# Fitting a minibinder to a squalene/phytoene synthase family protein

An arginine stands among the leucines of one target helix, putting a positive charge in a largely hydrophobic patch. The target is a squalene/phytoene synthase family protein from Hyphomonadaceae, and its partner is a helical, 73-residue minibinder. All structures and binding effects here are model predictions, so experiments could tell a different story.

Target: MTSPASDSLKEIHMRLDERVRAMDEPRWLASRYAAEADRTALIVLYAFYYELARVRVAVTDQTMGQIRFQWWRDALNEIEQGQLREHDVVQALADQIAGARLEAPTLTALIERHEAAFLEQDRSLEPEDLLISVAARCLDPAATLEKPLADIALEWAALRRSEARTHLLPRQKIAARIRPALAHLRLRHLWQQDPNPSALKTRLSVLMAMLTGRI

Starting binder: MKKKKNLSEEQREKVKRNFKKILKKIYKLVDDGNVNPEVPEEMKEILELMKQKLRKYGFTEEEIEKLFEEVKQ

Predicted structure:
Amino acid sequence: MTSPASDSLKEIHMRLDERVRAMDEPRWLASRYAAEADRTALIVLYAFYYELARVRVAVTDQTMGQIRFQWWRDALNEIEQGQLREHDVVQALADQIAGARLEAPTLTALIERHEAAFLEQDRSLEPEDLLISVAARCLDPAATLEKPLADIALEWAALRRSEARTHLLPRQKIAARIRPALAHLRLRHLWQQDPNPSALKTRLSVLMAMLTGRI
Amino acid sequence: MKKKKNLSEEQREKVKRNFKKILKKIYKLVDDGNVNPEVPEEMKEILELMKQKLRKYGFTEEEIEKLFEEVKQ
Repeated sequence: MTSPASDSLKEIHMRLDERVRAMDEPRWLASRYAAEADRTALIVLYAFYYELARVRVAVTDQTMGQIRFQWWRDALNEIEQGQLREHDVVQALADQIAGARLEAPTLTALIERHEAAFLEQDRSLEPEDLLISVAARCLDPAATLEKPLADIALEWAALRRSEARTHLLPRQKIAARIRPALAHLRLRHLWQQDPNPSALKTRLSVLMAMLTGRI
Repeated sequence: MKKKKNLSEEQREKVKRNFKKILKKIYKLVDDGNVNPEVPEEMKEILELMKQKLRKYGFTEEEIEKLFEEVKQ
């Protein structure tokens, strides 16, 4: 006798991994190069990020969107108090917070940024820059990402939305420890030249980012 | 038996060189002692996609196998 309400953390993490693969294959591919615990933290972070992004697809009404973002703030506060809502991402977040791989204030900042973008009806305000900073710190708590990388994250997101660019920001070299959180960013160069690259080109680009550290 | 033989001899040699270059980098990554179980699975996927590309260029399974052997030495 097994039900969704009794799913183990292992089953939850496997389900989130598949979900992230479907929603963001580039980040999923990069995460394959991380050790298991690091990869799990990244997948949980990305699953959470896309729950926030889903609000703009689910509702257009400003008040209903704000209620959905408040639900997430309340869920995070409850985790801090030892209470878990019945939601696979909430349970996975609690697991990662207990292991000190994710921090509630950081996750709250993502909520605030996504809500702001939702209220402005402007996807370019979504916190792609903060996301890579949080992801890098999952792999290396001392990591600090400078402004060129933040700008590259926004450029990557714009290209993923098929927004044309005249010139791309220069490649940056990144430390080996944080490459699984950032390797997908190299794809902006591929997408600029080939907006519909083959699976082989995509995977090789991520591999090259891992081998050289150049994004 | 020759199928999908559309490349000049010069083009075929360029394709082989590029394939061997990438394959050597893949083997080096695996040989560096990384035991993360997801890396071997990603490498399998890349290798399969590379083989599919070679088949599209008209290389036979025997020619593809020979390229792998040449890299392994």

That arginine is target R203. The binder's second helix lies against it and target Y33, L200 and L207, while the first helix reaches target L204 and L211. Every change is to the binder, and each candidate is built on the best design so far, the incumbent.

## The second helix and the loop before it

Start with L to F at position 49, where leucine rests against target A199 and L200. The way I see it, this is a large loss for predicted binding. The model cannot place the candidate reliably, perhaps because a rigid ring fits poorly so close to the target helix.

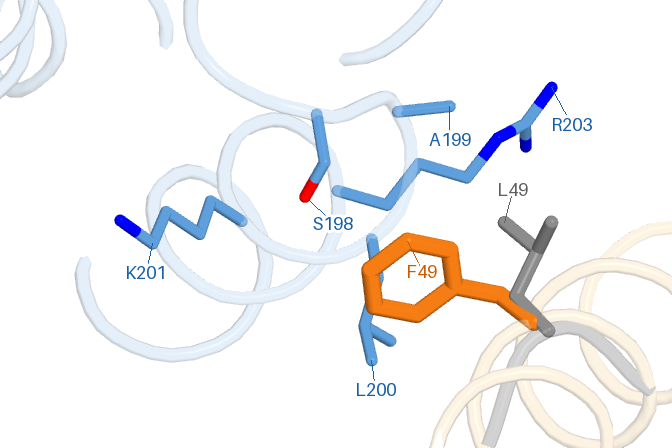
L to F at position 49, overlaid on the earlier pose near target A199, L200 and R203, with the old side chain gray, the new one orange and target residues blue. Dashes in these pictures mark polar contacts in a single prediction; some don't hold up in repeat predictions, and the text doesn't count them.

Next is E to K at position 45, where glutamate lies against target R203. The short version: likely better binding, and this candidate becomes the incumbent. Lysine keeps that contact, and binder M43 gains one with target L207. The glutamate has no salt bridge to give up, so I suspect lysine's long hydrocarbon stem matters more than its charge.

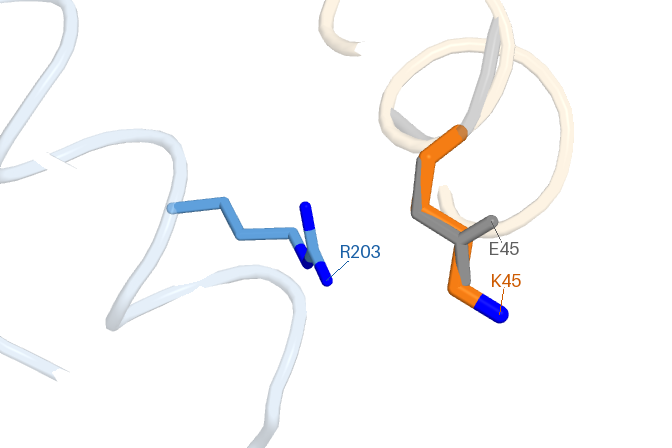
E to K at position 45, beside target R203.

W gets a turn too: L to W at position 49 replaces the leucine touching target A199 and L200. Grafting it onto the incumbent greatly loosens the predicted grip. No dependable pose emerges, and with both aromatics faring badly, limited room is a plausible cause.

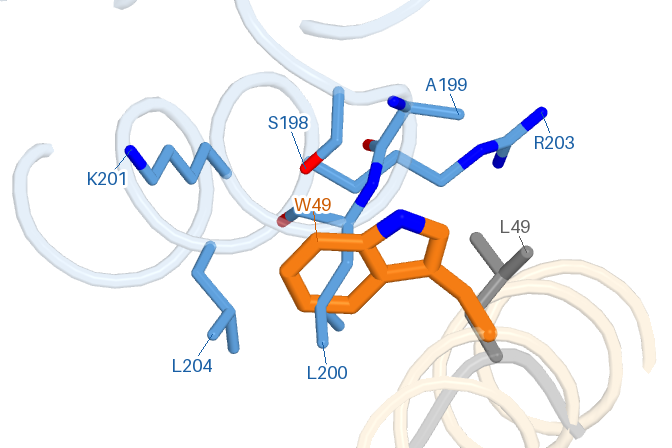
L to W at position 49, overlaid on the earlier pose near target A199, L200 and L204.

E to D at position 42 shortens a residue that touches target Y33 and forms a salt bridge with target R203. The change appears highly detrimental to modelled binding, and the placement becomes uncertain. Aspartate keeps the charge but has one less methylene, suggesting that reach matters.

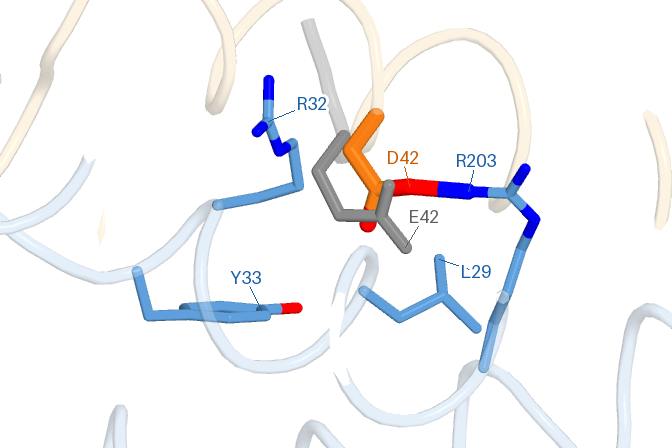
E to D at position 42, with target R32, Y33 and R203.

Now pair V to W at position 35 with I to M at position 46. The loop valine has no lasting target contact, while the isoleucine meets target R203 and L207. I read the pair as a large predicted loss. There is no trustworthy pose, and either the added bulk or the loss of isoleucine's branched shape could be responsible.

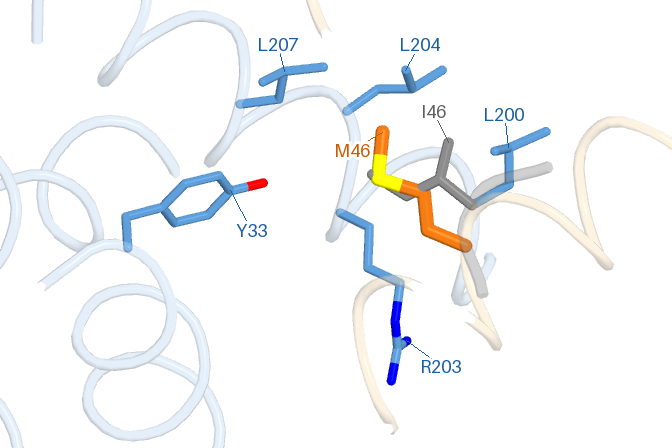
I to M at position 46, among target Y33, R203 and L207.

E to V at position 42 and K to F at position 45 replace two neighbors of target R203, including its salt-bridge partner. In short, binding is likely much worse. The model finds no convincing arrangement. Removing the acid is a reasonable suspect, though the phenylalanine may contribute.

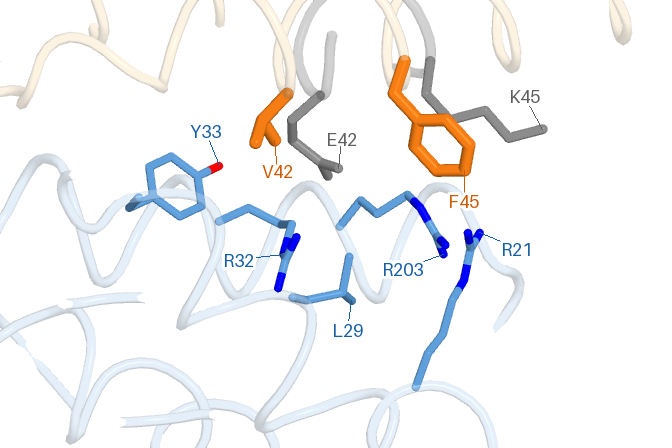
E to V at position 42 and K to F at position 45, near target R32, Y33 and R203.

Another candidate combines N to L at position 36 with I to Y at position 46. The asparagine hydrogen-bonds to target R39 and the backbone of target R32 and A34, and the isoleucine sits on target R203 and L207. Adding both to the incumbent sharply weakens its computed hold. No reliable pose is available to show why.

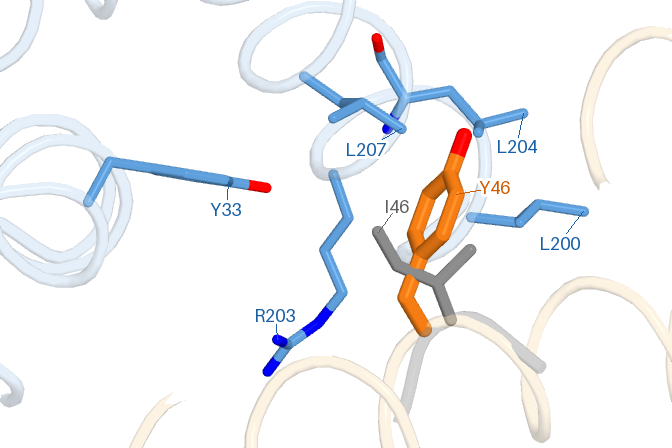
I to Y at position 46, overlaid on the earlier pose near target Y33, R203 and L207.

N to L at position 36 alone gives up those same hydrogen bonds. It appears strongly beneficial to predicted binding and is kept. The binder shifts: its L36 meets target P180 and M210, its L29 gains target M208 and T212, and its V30 reaches target L211. Meanwhile binder K25 leaves target L211, and binder E38 loses its salt bridge to target R32. New hydrophobic packing may outweigh the lost polar bonds. This also implicates the tyrosine at position 46 in the previous candidate.

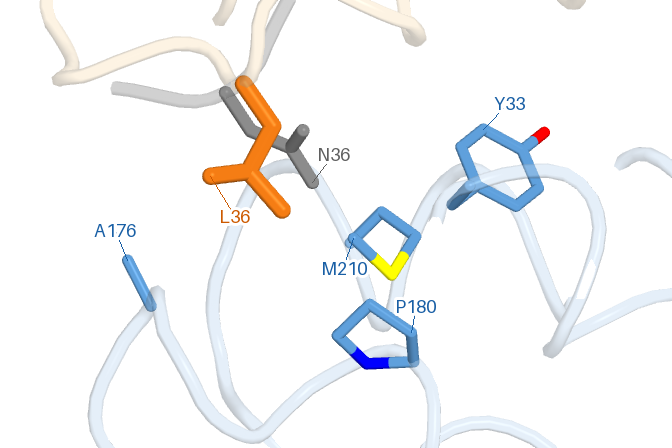
N to L at position 36 near target P180 and M210, with the old binder overlaid on the new pose.

## Across the helices

P to L at position 40, in the second helix, comes with E to N at position 69, in the third. Neither original residue consistently touches the target. As I see it, the pair is a predicted gain, and both are carried forward. The replacements make no steady contact either. Binder E42 regains its salt bridge to target R203, while binder V30 and L36 lose their new contacts. Removing proline might steady the helix, but neither change is tested alone.

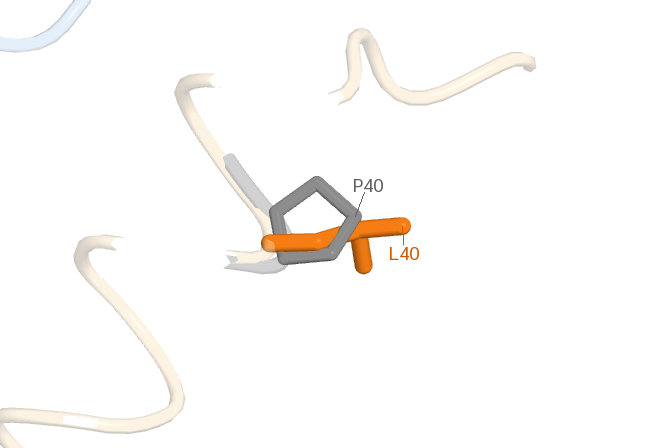
P to L at position 40, with no target residue near enough to draw.

In the first helix, take I to Y at position 26 and L to W at position 29. The isoleucine touches target L207, and the leucine touches target M208, L211 and T212. The short version: likely far worse binding. Tyrosine finds no stable contact, tryptophan keeps only target L211, and binder K25 loses target M208. One or both rings may be too bulky for close helix packing.

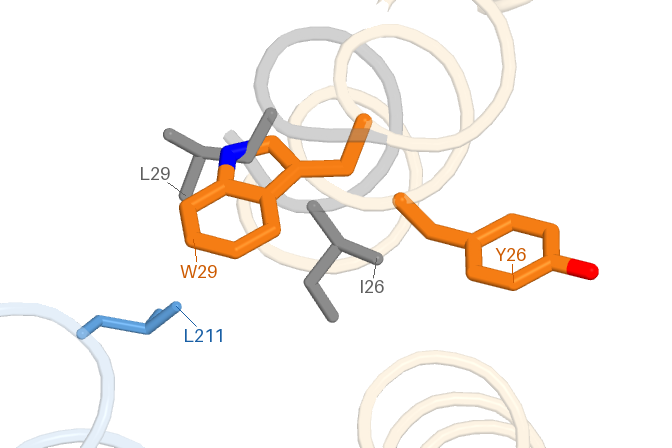
I to Y at position 26 and L to W at position 29 near target L211, with the old binder overlaid on the new pose.

E to M at position 42 removes the glutamate now lying against target R32 and Y33 and pairing with target R203. Putting it into the incumbent greatly loosens the expected grip. The binder adopts a different pose, with methionine against target R203 and L204. Alongside the aspartate and valine candidates, this suggests the position needs both length and negative charge.

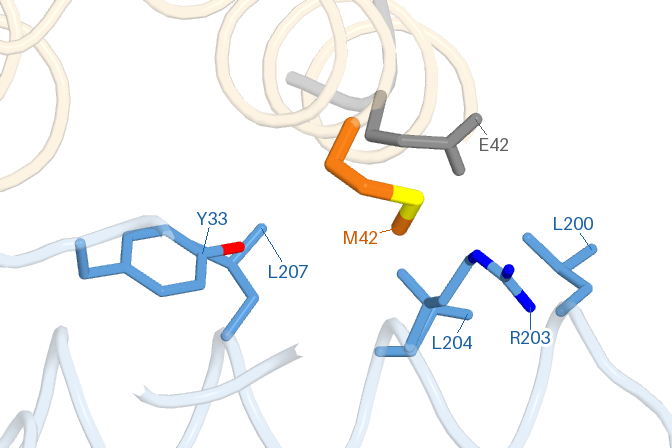
E to M at position 42 near target R203 and L204, with the old binder overlaid on the new pose.

## The connecting loop and its flanking helices

E to S at position 38 trims a side chain resting on target Y33, A34 and A35. It appears inconsequential for predicted binding, so the incumbent stays. Serine touches target Y33 and hydrogen-bonds to its backbone, which may offset the lost packing.

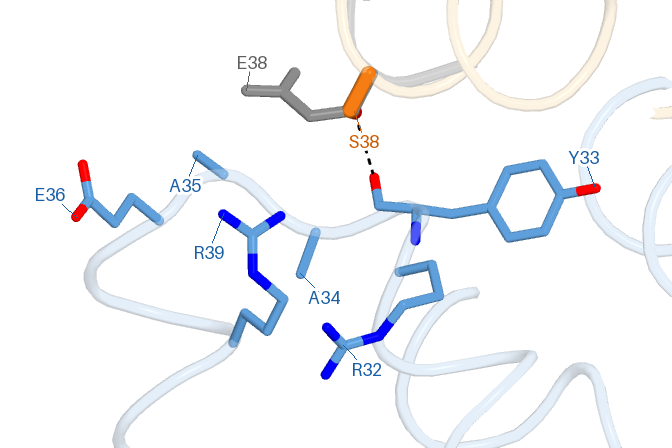
E to S at position 38, beside target Y33, A34 and A35.

G to P at position 33 alters a binder loop residue with no regular target contact. To my eye, it is a loss for modelled binding. Proline adds no contact, and binder L29 parts from target T212. The loop may need backbone angles that glycine allows and proline forbids.

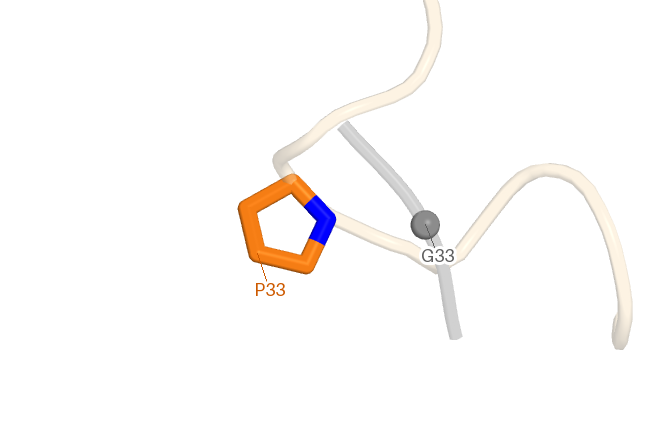
G to P at position 33, with the old binder overlaid on the new pose and no target residue near enough to draw.

K to Y at position 25 and M to I at position 50 replace residues touching target M208 and L200, respectively. Briefly put, binding is likely worse. Each replacement keeps the same partner, so the contacts do not explain the result.

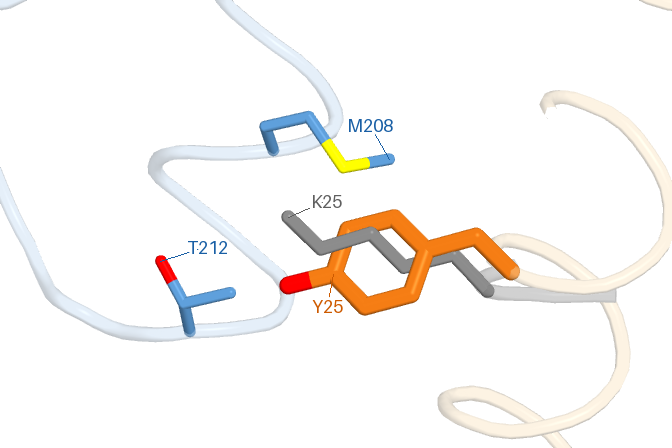
K to Y at position 25, near target M208 and T212.

E to A at position 38 is joined by L to I at position 49. The glutamate covers target Y33, A34 and A35, while the leucine only grazes target L200 and R203. Grafting these onto the incumbent loosens its predicted grip. Isoleucine settles against both its partners, but alanine retains only target Y33. Alanine lacks serine's compensating hydroxyl, and isoleucine suits helices less well than leucine, so either could matter.

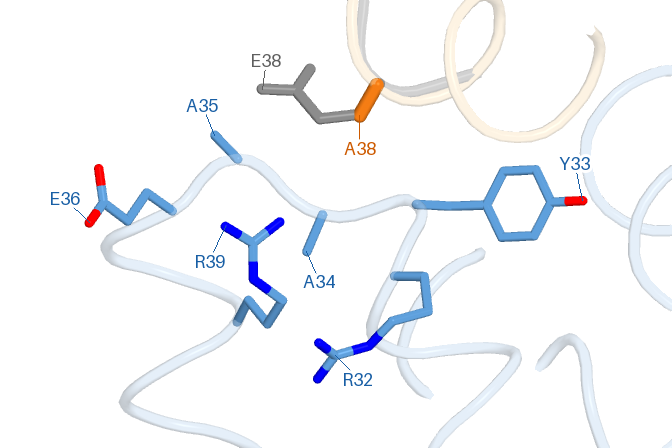
E to A at position 38, near target Y33, A34 and A35.

D to N at position 31, a first-helix site without steady target contact, accompanies E to S at position 38, again replacing the glutamate on target Y33, A34 and A35. The pair appears beneficial to computed binding and is kept. Asparagine makes no lasting contact, while serine touches target R32 and hydrogen-bonds to its backbone and to target R39. Binder L36 gains target A34 and A35, and binder K25 gains target L211, though binder L29 loses its contacts. Since serine alone makes little difference, the gain seems to need the asparagine, by itself or in combination.

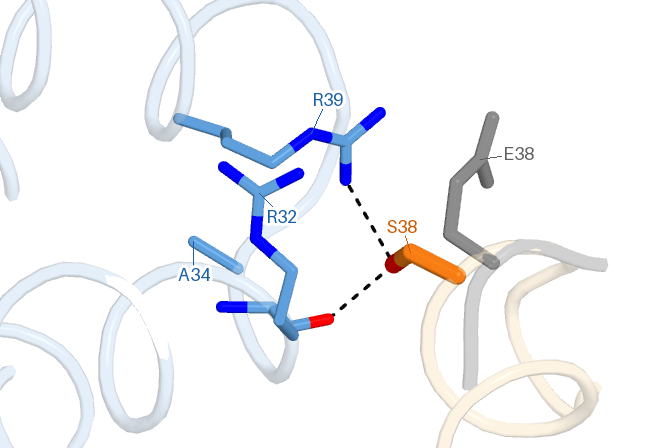
E to S at position 38 near target R32, A34 and R39, with the old binder overlaid on the new pose.

Consider L to A at position 36 with M to I at position 43. The leucine leans on target A34 and A35, and the methionine spans target Y33 and L207. The way I see it, this is a predicted loss. Alanine falls out of contact, isoleucine keeps only target L207, and binder S38 trades target R32 for the backbone of target Y33. Shorter reach at either position could explain it, despite some new first-helix contacts.

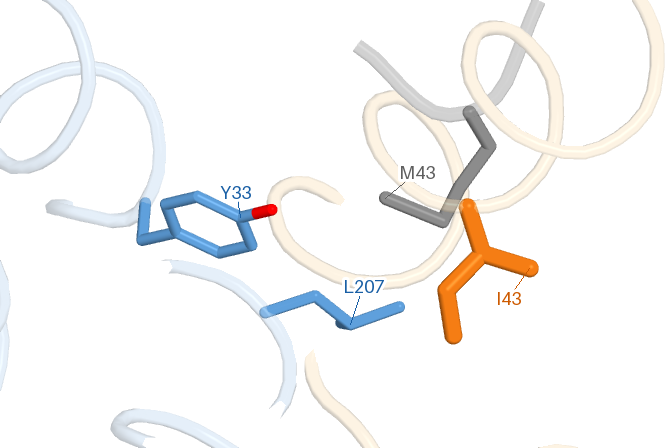
M to I at position 43, with target Y33 and L207.

## The interface as a whole

The best design carries D to N at position 31, N to L at 36, E to S at 38, P to L at 40, E to K at 45 and E to N at 69. It is predicted to bind far better than the start, with a confidently modelled interface.

Final binder: MKKKKNLSEEQREKVKRNFKKILKKIYKLVNDGNVLPSVLEEMKKILELMKQKLRKYGFTEEEIEKLFNEVKQ

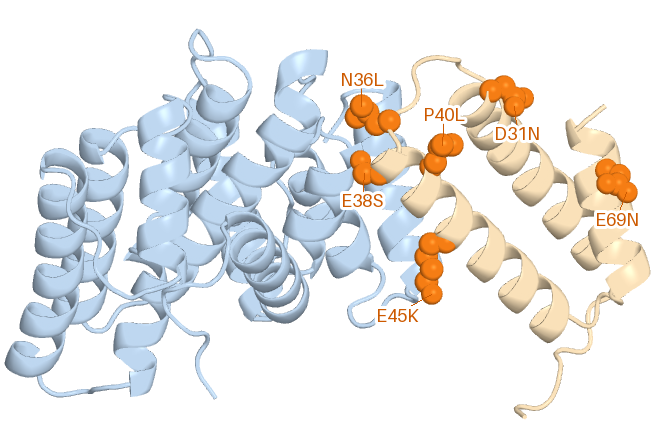
The final complex, with the target pale blue, the binder pale orange and side chains that differ from the start as orange spheres.

The predictions favor an interface carried by the binder's second helix. Glutamate at 42 pairs with target R203, flanked by lysine at 45 and isoleucine at 46. Valine at 39 and methionine at 43 cover target Y33, while binder L49, M50 and K53 gather around target L200. From the first helix, binder I22 meets target L204, and binder K25 meets target M208 and L211.

Around the loop, they favor flexible glycine at 33, hydrophobic leucine at 36, and hydrogen-bonding serine at 38 together with asparagine at 31. They disfavor shortening or neutralizing the acid at 42, proline at 33, and aromatic rings at 46 or 49. Rings at 25, 26, 29, 35 and 45 also deserve caution, though that evidence comes only from paired changes.